Designing a minibinder for a bacterial GNAT acetyltransferase domain protein

The target is a bacterial protein containing an acetyltransferase (GNAT) domain, and the sequence here may be only one domain of it. The site spans helices rich in aromatic and aliphatic side chains, along with neighboring strand and loop residues.

Target sequence: MKLWIQYLFDTLGLVRVGYTTWSGNYRMIRIGEKLGMTMEGRLRKVRYWKEIYYDSIRMGILREEWNDINK

Starting binder, 85 residues: SIIETDDVVIVVEKPPGGGIAIIITPKSPSNRKKAEKTAEEYEKLAVKYIKRKFGVDDDDDIFVMREYNEEKGRFVVAATLADFN

A model of the two together, with the target as the first chain:
Amino acid sequence: MKLWIQYLFDTLGLVRVGYTTWSGNYRMIRIGEKLGMTMEGRLRKVRYWKEIYYDSIRMGILREEWNDINK
Amino acid sequence: SIIETDDVVIVVEKPPGGGIAIIITPKSPSNRKKAEKTAEEYEKLAVKYIKRKFGVDDDDDIFVMREYNEEKGRFVVAATLADFN
């Protein structure tokens, strides 16, 4: 994950990297947290699965934040 | 690889650390909405590519992103399999 994200920042010149997941996918949320990402948004009850409503979760990190963590 | 249409230029790259990156550049400012739609389509294709490459059926383990780079005037779509270890 770190090598892939570094490429997006350094080679492709992105100012931010992020992804969308859902409130029940706590493993995917946890990876974002371990990478130093921020929960940038939560759209409540937009996903319906097996009779339960779930939220859409946006995780993201800025280039400056990534550089501070990974120098 | 490079794919060129009347409205956009598409570049497909294989980043270090695995996965895929797809750069979609509108040929002019008036083509930005078409480039955005193209990027949305390639986002879905990138997920399918990762699923096939790693033999997974579930989107839940895939990092996928689509961002517009204002400085370079282009969309970036990227996807990889999440590493939980």

Every verdict on binding comes from a predicted score for the interface, and the structures too are computed rather than measured. Each trial alters the current lead, the best design so far, and its substitutions carry forward only if it becomes the new lead. Substitutions always belong to the binder.

Trial 1. Binder Glu13 hydrogen-bonds to target Tyr7, while Glu71, Arg74 and Ala79 only graze the target. What follows from Glu13Gln, Glu71Gln, Arg74Ile and Ala79Asn?

Prediction: The modelled interaction gets far weaker. Gln13 keeps the hydrogen bond and Asn79 meets target Trp4, but positions 71 and 74 disengage, and binder Ile23 and Asn69 lose contacts with target Leu12. Disturbance around that leucine may be the cost.

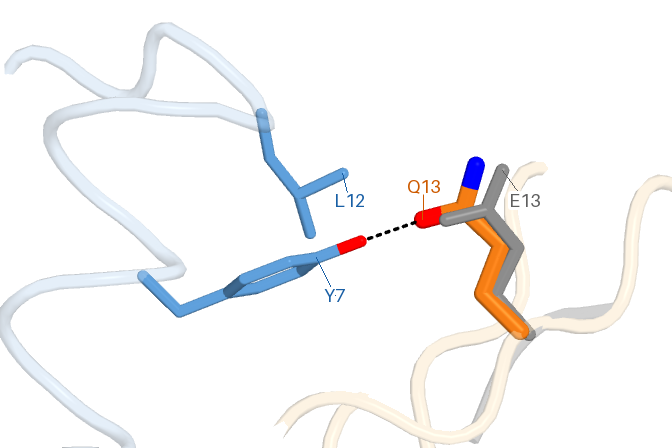
Glu13Gln, with the old side chain gray, the new one orange, and target Tyr7 and Leu12 blue. Throughout, dashed lines are the polar contacts of just the one model drawn; the text follows the consensus of the predictions, so the two can differ.

Trial 2. Binder Pro15 rests against target Trp4 and Tyr7, and binder Lys72 brushes target Leu12 and Gly13. How do the loop substitutions Pro15Ala and Lys72Arg fare?

Prediction: The score is about level, and the current lead stays. Ala15 retains only target Tyr7, while Arg72 hydrogen-bonds to the backbone of target Thr11. New polar contacts may offset the lost packing.

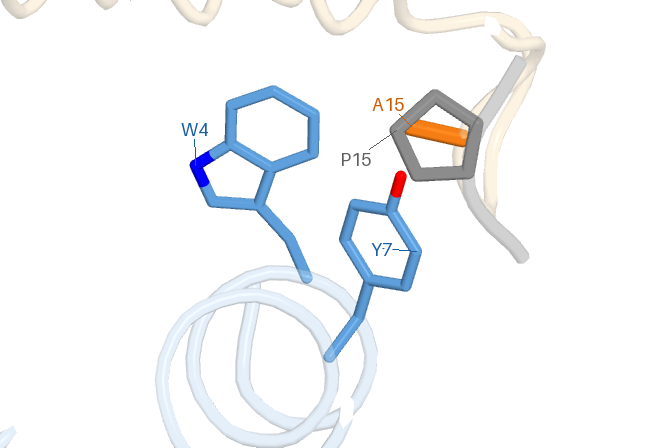
Pro15Ala beside target Trp4 and Tyr7.

Trial 3. Binder Asp61 skims target Arg27 and Met28, and Glu67, on binder strand 4, forms salt bridges with target Arg16 and Arg58. What do Asp61Glu and Glu67Gln do?

Prediction: Expected binding is essentially unchanged, so neither is kept. Glu61 remains peripheral. Neutral Gln67 gives up the salt bridges but contacts target Leu14 and hydrogen-bonds to the Arg16 backbone, apparently a fair exchange.

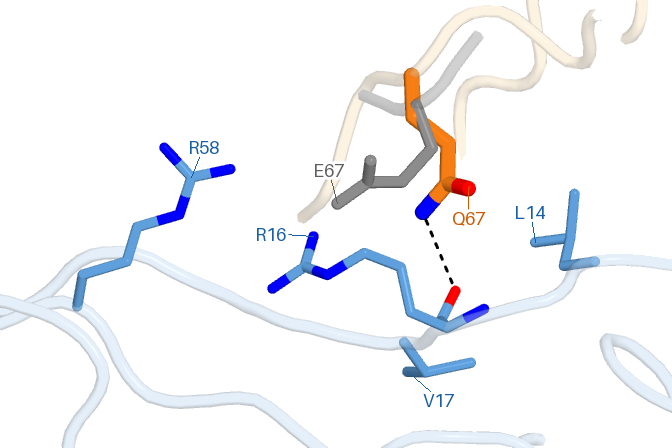
Glu67Gln with target Leu14, Arg16, Val17 and Arg58.

Trial 4. Phe63, on binder strand 4, sits among target Met1, Trp4, Tyr19 and Met28. Binder Ala82 also touches that Met28, while Asp61 and Lys72 make glancing contact with the target. What is the effect of Asp61Asn, Phe63His, Lys72Glu and Ala82Gln?

Prediction: This design is expected to be a much weaker binder. His63 keeps only target Met1 and Tyr19, although Gln82 adds target Met1 and Ile31. A polar ring may suit this greasy patch poorly, but its effect is not isolated.

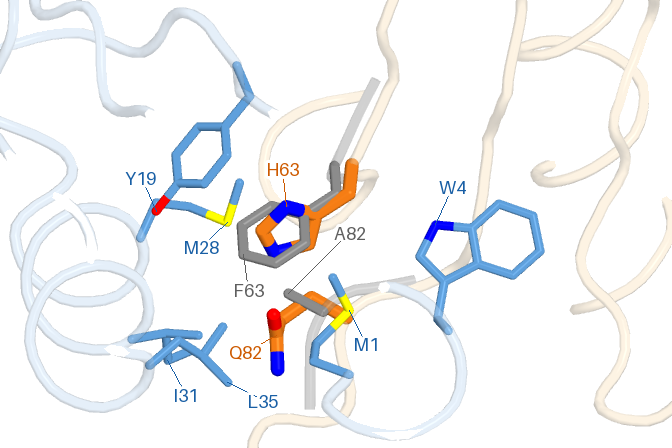
Phe63His and Ala82Gln among target Met1, Trp4, Tyr19, Met28 and Ile31.

Trial 5. Binder Glu67 pairs with target Arg16 and Arg58, and Phe84, in the binder's tail, lies against target Arg27, Met28 and Ile31. How does Glu67Gln with Phe84Ala compare?

Prediction: The pair is predicted to strengthen binding and enters the current lead. Gln67 again bonds to the target Arg16 backbone, Ala84 meets target Lys34, and the backbones of binder Pro16 and Ile20 gain hydrogen bonds to target Trp4. Since Glu67Gln belongs to a neutral pair in trial 3, the smaller residue at 84 plausibly helps, perhaps by letting the binder settle differently.

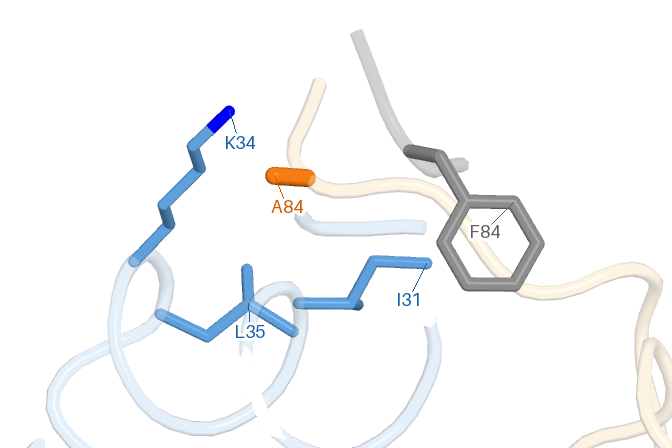
Phe84Ala near target Ile31, Lys34 and Leu35, with the old binder laid onto the new pose.

Trial 6. Binder Asn69 hydrogen-bonds to the backbone of target Leu12 and Gly13, and Thr80, on binder strand 5, contacts target Met1 and Trp4. What comes of Asn69Asp and Thr80Ser?

Prediction: The variant is inferior by the score. Asp69 loses those hydrogen bonds, as expected of a side chain that cannot donate them, and Ser80 loses target Met1. The bonds from binder Pro16 and Ile20 to target Trp4 also go. Either substitution could be responsible.

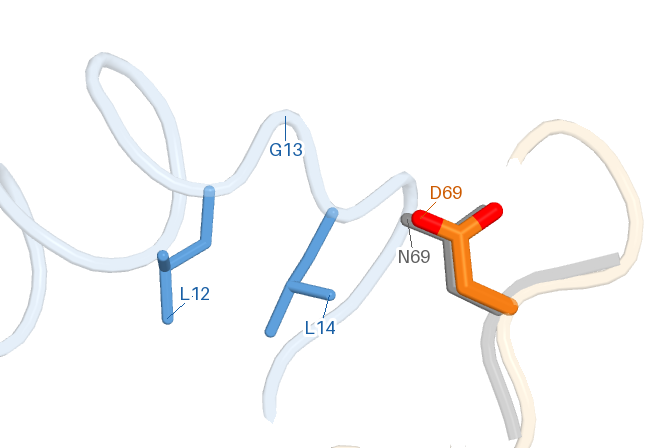
Asn69Asp next to target Leu12, Gly13 and Leu14.

Trial 7. Ala21, on binder strand 3, just reaches target Leu8 and Leu12, while Val76, on strand 5, leans on target Leu14. What happens with Ala21Gly and Val76Ile?

Prediction: Together they are predicted to diminish binding. Ile76 adds target Leu12, but Gly21 only grazes target Tyr7, and binder Pro16 lets go of target Trp4 and Tyr7. Glycine's flexibility may loosen the strand and the loop before it.

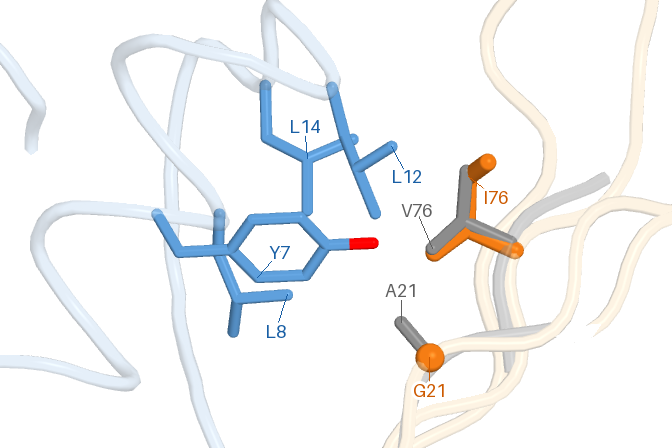
Val76Ile and Ala21Gly with target Tyr7, Leu8, Leu12 and Leu14.

Trial 8. Ile23, on binder strand 3, contacts target Leu12, and binder Asn85 shares backbone hydrogen bonds with target Met1 and Lys2. Gly19 and Lys72 lightly touch the target. How do Gly19Arg, Ile23Trp, Lys72Val and Asn85Lys fare?

Prediction: The design is far inferior by the score. It has no reliable placement on the target, so contacts cannot explain the result. Crowding by tryptophan at 23 is one possibility.

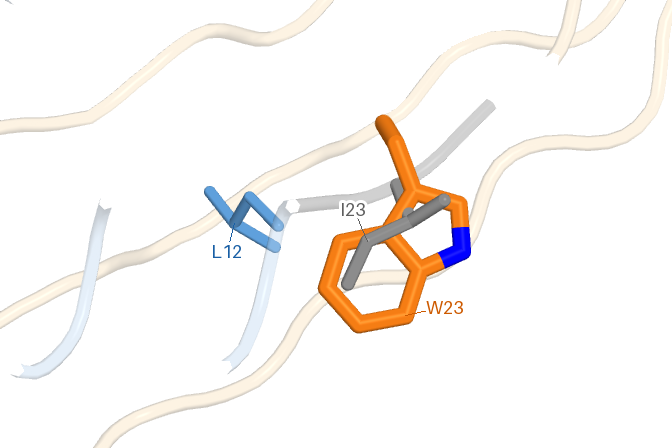
Ile23Trp and target Leu12.

Trial 9. Asp60, in a binder loop, nestles against target Trp22 and Asn25 and hydrogen-bonds to both. Binder Gly18 and Gly19 skim target Trp4, and binder Lys72 skims target Leu12 and Gly13. What do Gly18Lys, Gly19Glu, Asp60Gln and Lys72Glu bring?

Prediction: They are predicted to weaken binding greatly. Gln60 keeps only its backbone bond to target Asn25, and none of the new charged residues finds a steady partner. Losing the hold on target Trp22 may matter, as may replacing glycines that let a loop turn tightly.

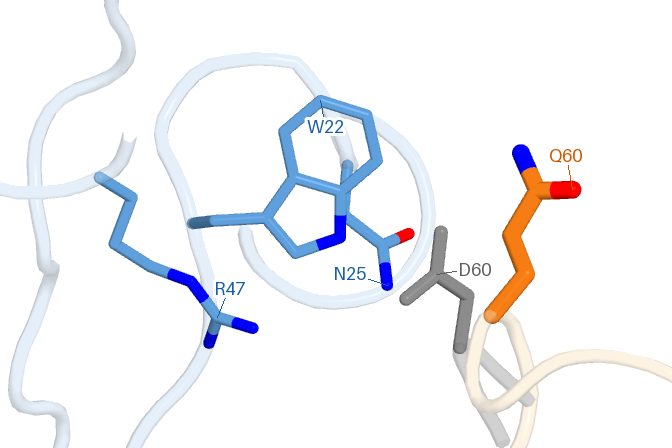
Asp60Gln beside target Trp22, Asn25 and Arg47.

Trial 10. Binder Ile23 rests on target Leu12, which binder Lys72 only brushes. What is expected from Ile23Asp and Lys72Ile?

Prediction: The modelled interaction becomes much weaker. Both new residues scarcely reach that leucine, and binder Pro16 and Ile20 lose their bonds to target Trp4. Burying a carboxylate is costly, so this result and trial 8 suggest that position 23 prefers a medium-sized hydrophobic residue.

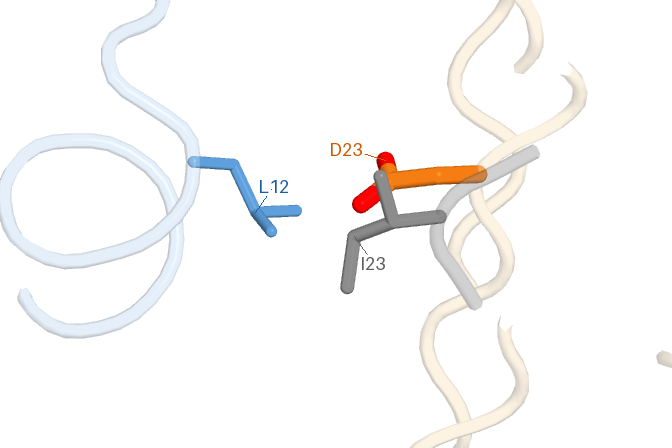
Ile23Asp and target Leu12.

Trial 11. Binder Asp60 holds target Trp22 and Asn25, binder Met65 and Gln67 together cover target Leu14, Arg16 and Val17, and binder Ala84 meets target Lys34. What about Asp60Met, Met65Trp, Gln67Trp and Ala84Glu?

Prediction: A far weaker binder is expected. The modelled complex is too uncertain to read contacts from, though two tryptophans on one face of strand 4 may be more than the site can hold.

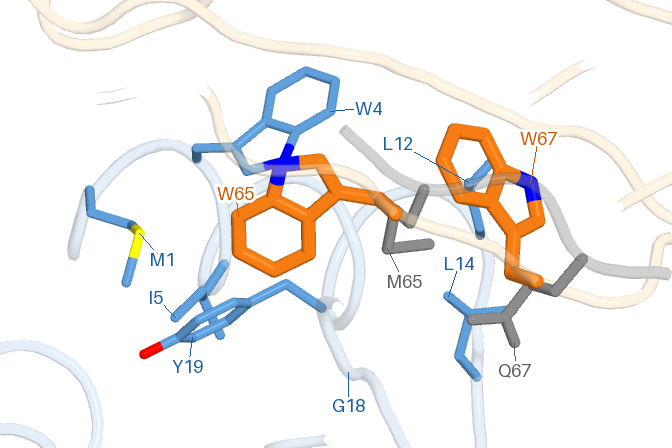
Met65Trp and Gln67Trp with target Trp4, Leu12, Leu14, Gly18 and Tyr19.

Trial 12. Binder Pro15 contacts target Trp4 and Tyr7, binder Asp83 bonds to the target Met1 backbone, and binder Ala21 and Arg74 graze target Leu12. How do Pro15Val, Ala21Met, Arg74Lys and Asp83Asn compare?

Prediction: The set is predicted to diminish binding sharply. Val15 keeps both aromatic partners, Met21 spreads over target Tyr7, Leu8, Thr11 and Leu12, and Asn83 switches to target Arg27. Yet binder Pro16 and Ile20 lose their bonds to target Trp4, so the extra packing may come at the price of displacing that loop.

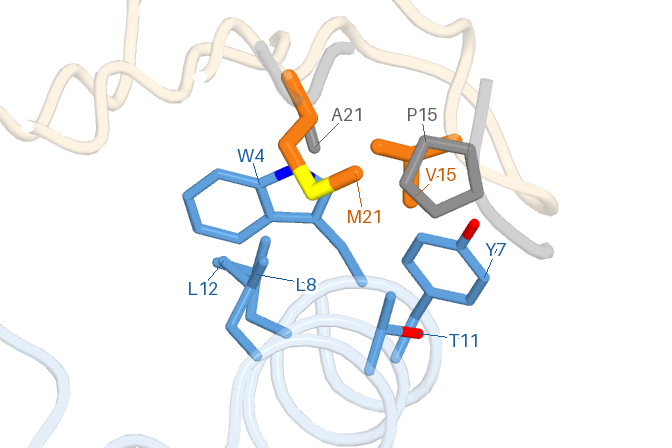
Ala21Met and Pro15Val against target Trp4, Tyr7, Leu8, Thr11 and Leu12.

Trial 13. Binder Phe63 now touches target Met1, Trp4, Val17, Gly18, Tyr19 and Met37, and binder Asn69 bonds to the target backbone at Leu12 and Gly13. Ala21 hardly reaches the target, and Glu40, in the binder's helix, has no steady contact. What follows from Ala21Leu, Glu40Arg, Phe63Met and Asn69Asp?

Prediction: Modelled binding is about the same, and the current lead stands. Leu21 meets target Leu12, Met63 contacts target Met1, Tyr19 and Met28, Asp69 touches target Leu14, and Arg40 stays clear. These contacts may balance those lost by binder Pro16 and Ile20.

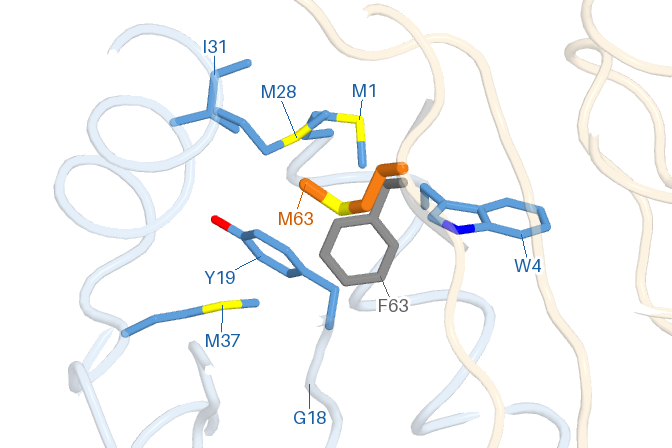
Phe63Met among target Met1, Trp4, Tyr19, Met28 and Met37.

Trial 14. Binder Pro16 engages target Trp4 and Tyr7, and binder Gly17 brushes target Leu3. Binder Asp61 forms a salt bridge with target Arg27, and binder Val76 contacts target Leu14. What do Pro16Tyr, Gly17Phe, Asp61Glu and Val76Tyr do?

Prediction: By the score, the result is far inferior. Phe17 covers target Leu3, Trp4 and Tyr7, Tyr76 bonds to the target Leu12 backbone, and the salt bridge survives. However, Tyr16 disengages, and binder Ile20 and Asn69 lose hydrogen bonding. The rings seem to gain contacts by displacing existing ones.

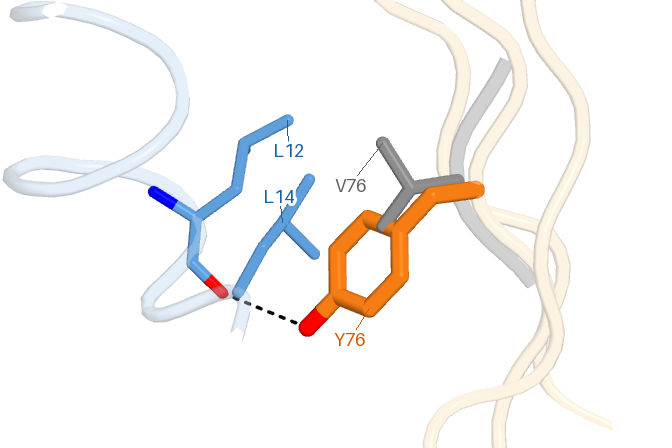
Val76Tyr beside target Leu12 and Leu14.

Trial 15. Binder Phe63 occupies the patch around target Met1, Trp4 and Tyr19, and binder Asn69 bonds to the backbone of target Leu12 and Gly13. What happens with just Phe63Met and Asn69Asp?

Prediction: The two are predicted to boost binding, and both join the current lead. Met63 keeps target Met1, Trp4 and Tyr19, Asp69 makes only faint contact, and binder Pro16 gains target Leu3 while losing its bond to target Trp4. Flexible methionine may fit better than a rigid ring, although it is never tried alone. The comparison with trial 13 implies that Ala21Leu and Glu40Arg together cancel the gain.

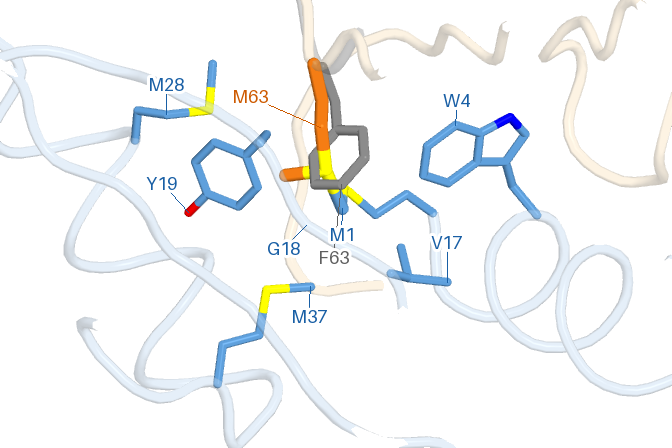
Phe63Met with target Met1, Trp4, Val17, Gly18 and Tyr19.

Trial 16. Binder Thr80 contacts target Met1 and Trp4, while binder Ala82 touches target Met28 and bonds through its backbone to target Arg27. How do Thr80Trp and Ala82Ser fare?

Prediction: The modelled interaction gets weaker. Trp80 extends to target Leu8 and Val17, and Ser82 bonds to target Arg27 but leaves Met28. Binder Pro16 and Ile20 lose their grip on the target helix, which suggests that the large indole wedges the surfaces apart.

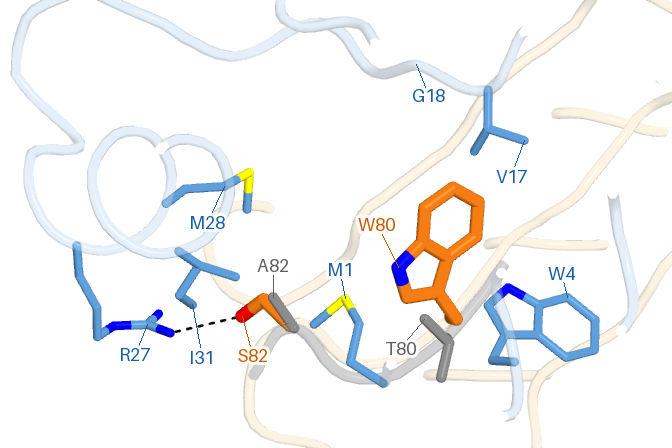
Thr80Trp and Ala82Ser near target Met1, Trp4, Val17, Arg27 and Met28.

Trial 17. Binder Pro16 lies on target Leu3 and Tyr7, and binder Lys72 grazes target Leu12 and Gly13. Binder Ala82 contacts target Arg27 and Met28, and binder Ala84 meets target Lys34. What comes of Pro16Asp, Lys72Arg, Ala82Trp and Ala84Leu?

Prediction: This variant is expected to be a weaker binder. Trp82 reaches target Met1, Tyr19, Met28 and Ile31, and Arg72 bonds to the target Gly13 backbone, but Asp16 and Leu84 have no lasting partners. Binder Ile20 and Met63 also lose target Trp4, and such central losses may outweigh gains at the edges.

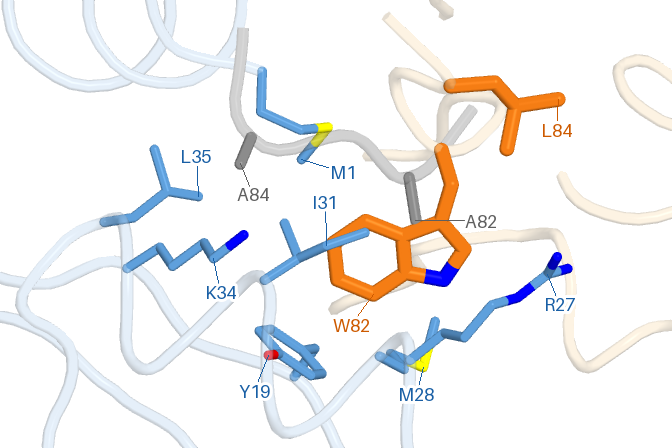
Ala82Trp and Ala84Leu with target Met1, Tyr19, Met28, Ile31 and Lys34.

Trial 18. Binder Gln67 bonds to the target Arg16 backbone, and Ala78, on binder strand 5, fits against target Trp4 and Leu8. What is the effect of Gln67Tyr and Ala78Met?

Prediction: The pair is predicted to weaken binding severely. Tyr67 keeps the bond and Met78 adds target Leu14, but binder Ile20 and Met63 lose contact with target Trp4. There may be room for only a small side chain at 78, though the tyrosine could share the blame.

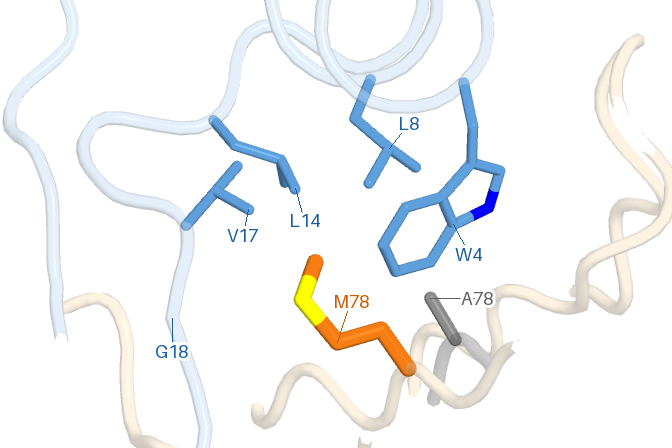
Ala78Met among target Trp4, Leu8, Leu14, Val17 and Gly18.

Trial 19. Binder Met65 now contacts target Leu8 and Val17, and binder Thr80 touches target Met1 and Trp4. Asp57 and Arg66 have no regular partner on the target. What do Asp57Glu, Met65Ile, Arg66Phe and Thr80Ala bring?

Prediction: The design is superior by the score and becomes the current lead. Ile65 sits against target Trp4, Val17 and Gly18, Ala80 keeps target Trp4, and Glu57 and Phe66 stay out of the interface. Binder Pro16 regains its backbone bond with target Trp4, and binder Gln67 adds a bond to the target Gly18 backbone. Strand-favoring isoleucine and compact alanine may allow a closer fit, but no single substitution can be credited.

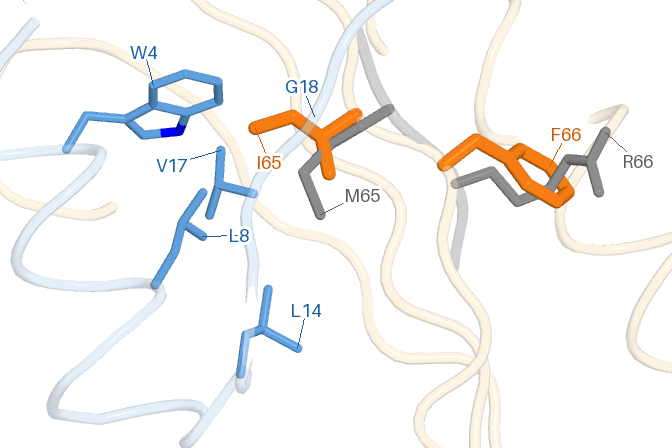
Met65Ile and Arg66Phe with target Trp4, Leu8, Leu14, Val17 and Gly18.

The best design overall comes from trial 19 and is expected to be a far stronger binder than the start, with a confidently predicted interface. It carries Asp57Glu, Phe63Met, Met65Ile, Arg66Phe, Glu67Gln, Asn69Asp, Thr80Ala and Phe84Ala.

Final sequence: SIIETDDVVIVVEKPPGGGIAIIITPKSPSNRKKAEKTAEEYEKLAVKYIKRKFGVEDDDDIMVIFQYDEEKGRFVVAAALADAN

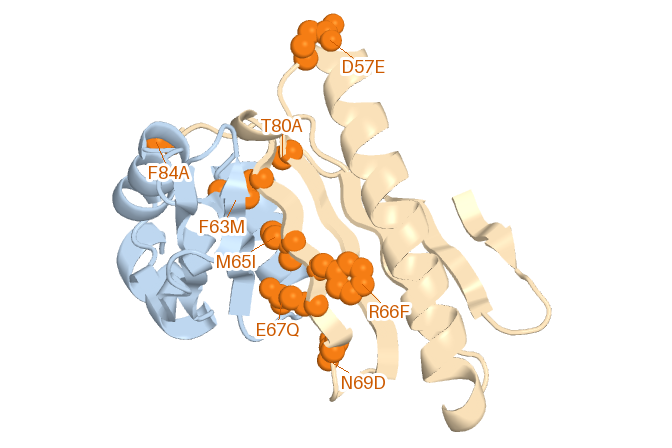
The whole final complex, with the target pale blue, the binder pale orange and side chains that differ from the start as orange spheres.

The predictions favor a binder that fits closely around target Trp4, with medium-sized nonpolar residues on strand 4 (Met63 and Ile65) and small ones on strand 5 (Ala78 and Ala80). Binder Pro15 and Pro16 cover the target helix at Leu3, Trp4 and Tyr7, and the backbones of binder Pro16 and Ile20 hydrogen-bond to that tryptophan. Modest aliphatic side chains at binder positions 23 and 76 suit target Leu12 and Leu14.

Around this core, the favored design has binder Glu13 bonding to target Tyr7, binder Asp60 to target Trp22 and Asn25, binder Asp61 to target Arg27, and binder Gln67 to the backbone of the target strand. Alanines at 82 and 84 keep the binder's tail compact against target Met28 and Lys34.

Because substitutions arrive in groups, the warnings are inferences. The predictions disfavor designs with charge or great bulk at binder position 23, histidine at 63, larger side chains at 76, 78, 80 or 82, or replacements for Asp60, Pro16 and the glycines that follow it. Extra contact from a big residue repeatedly fails to pay when the fit around target Trp4 is lost.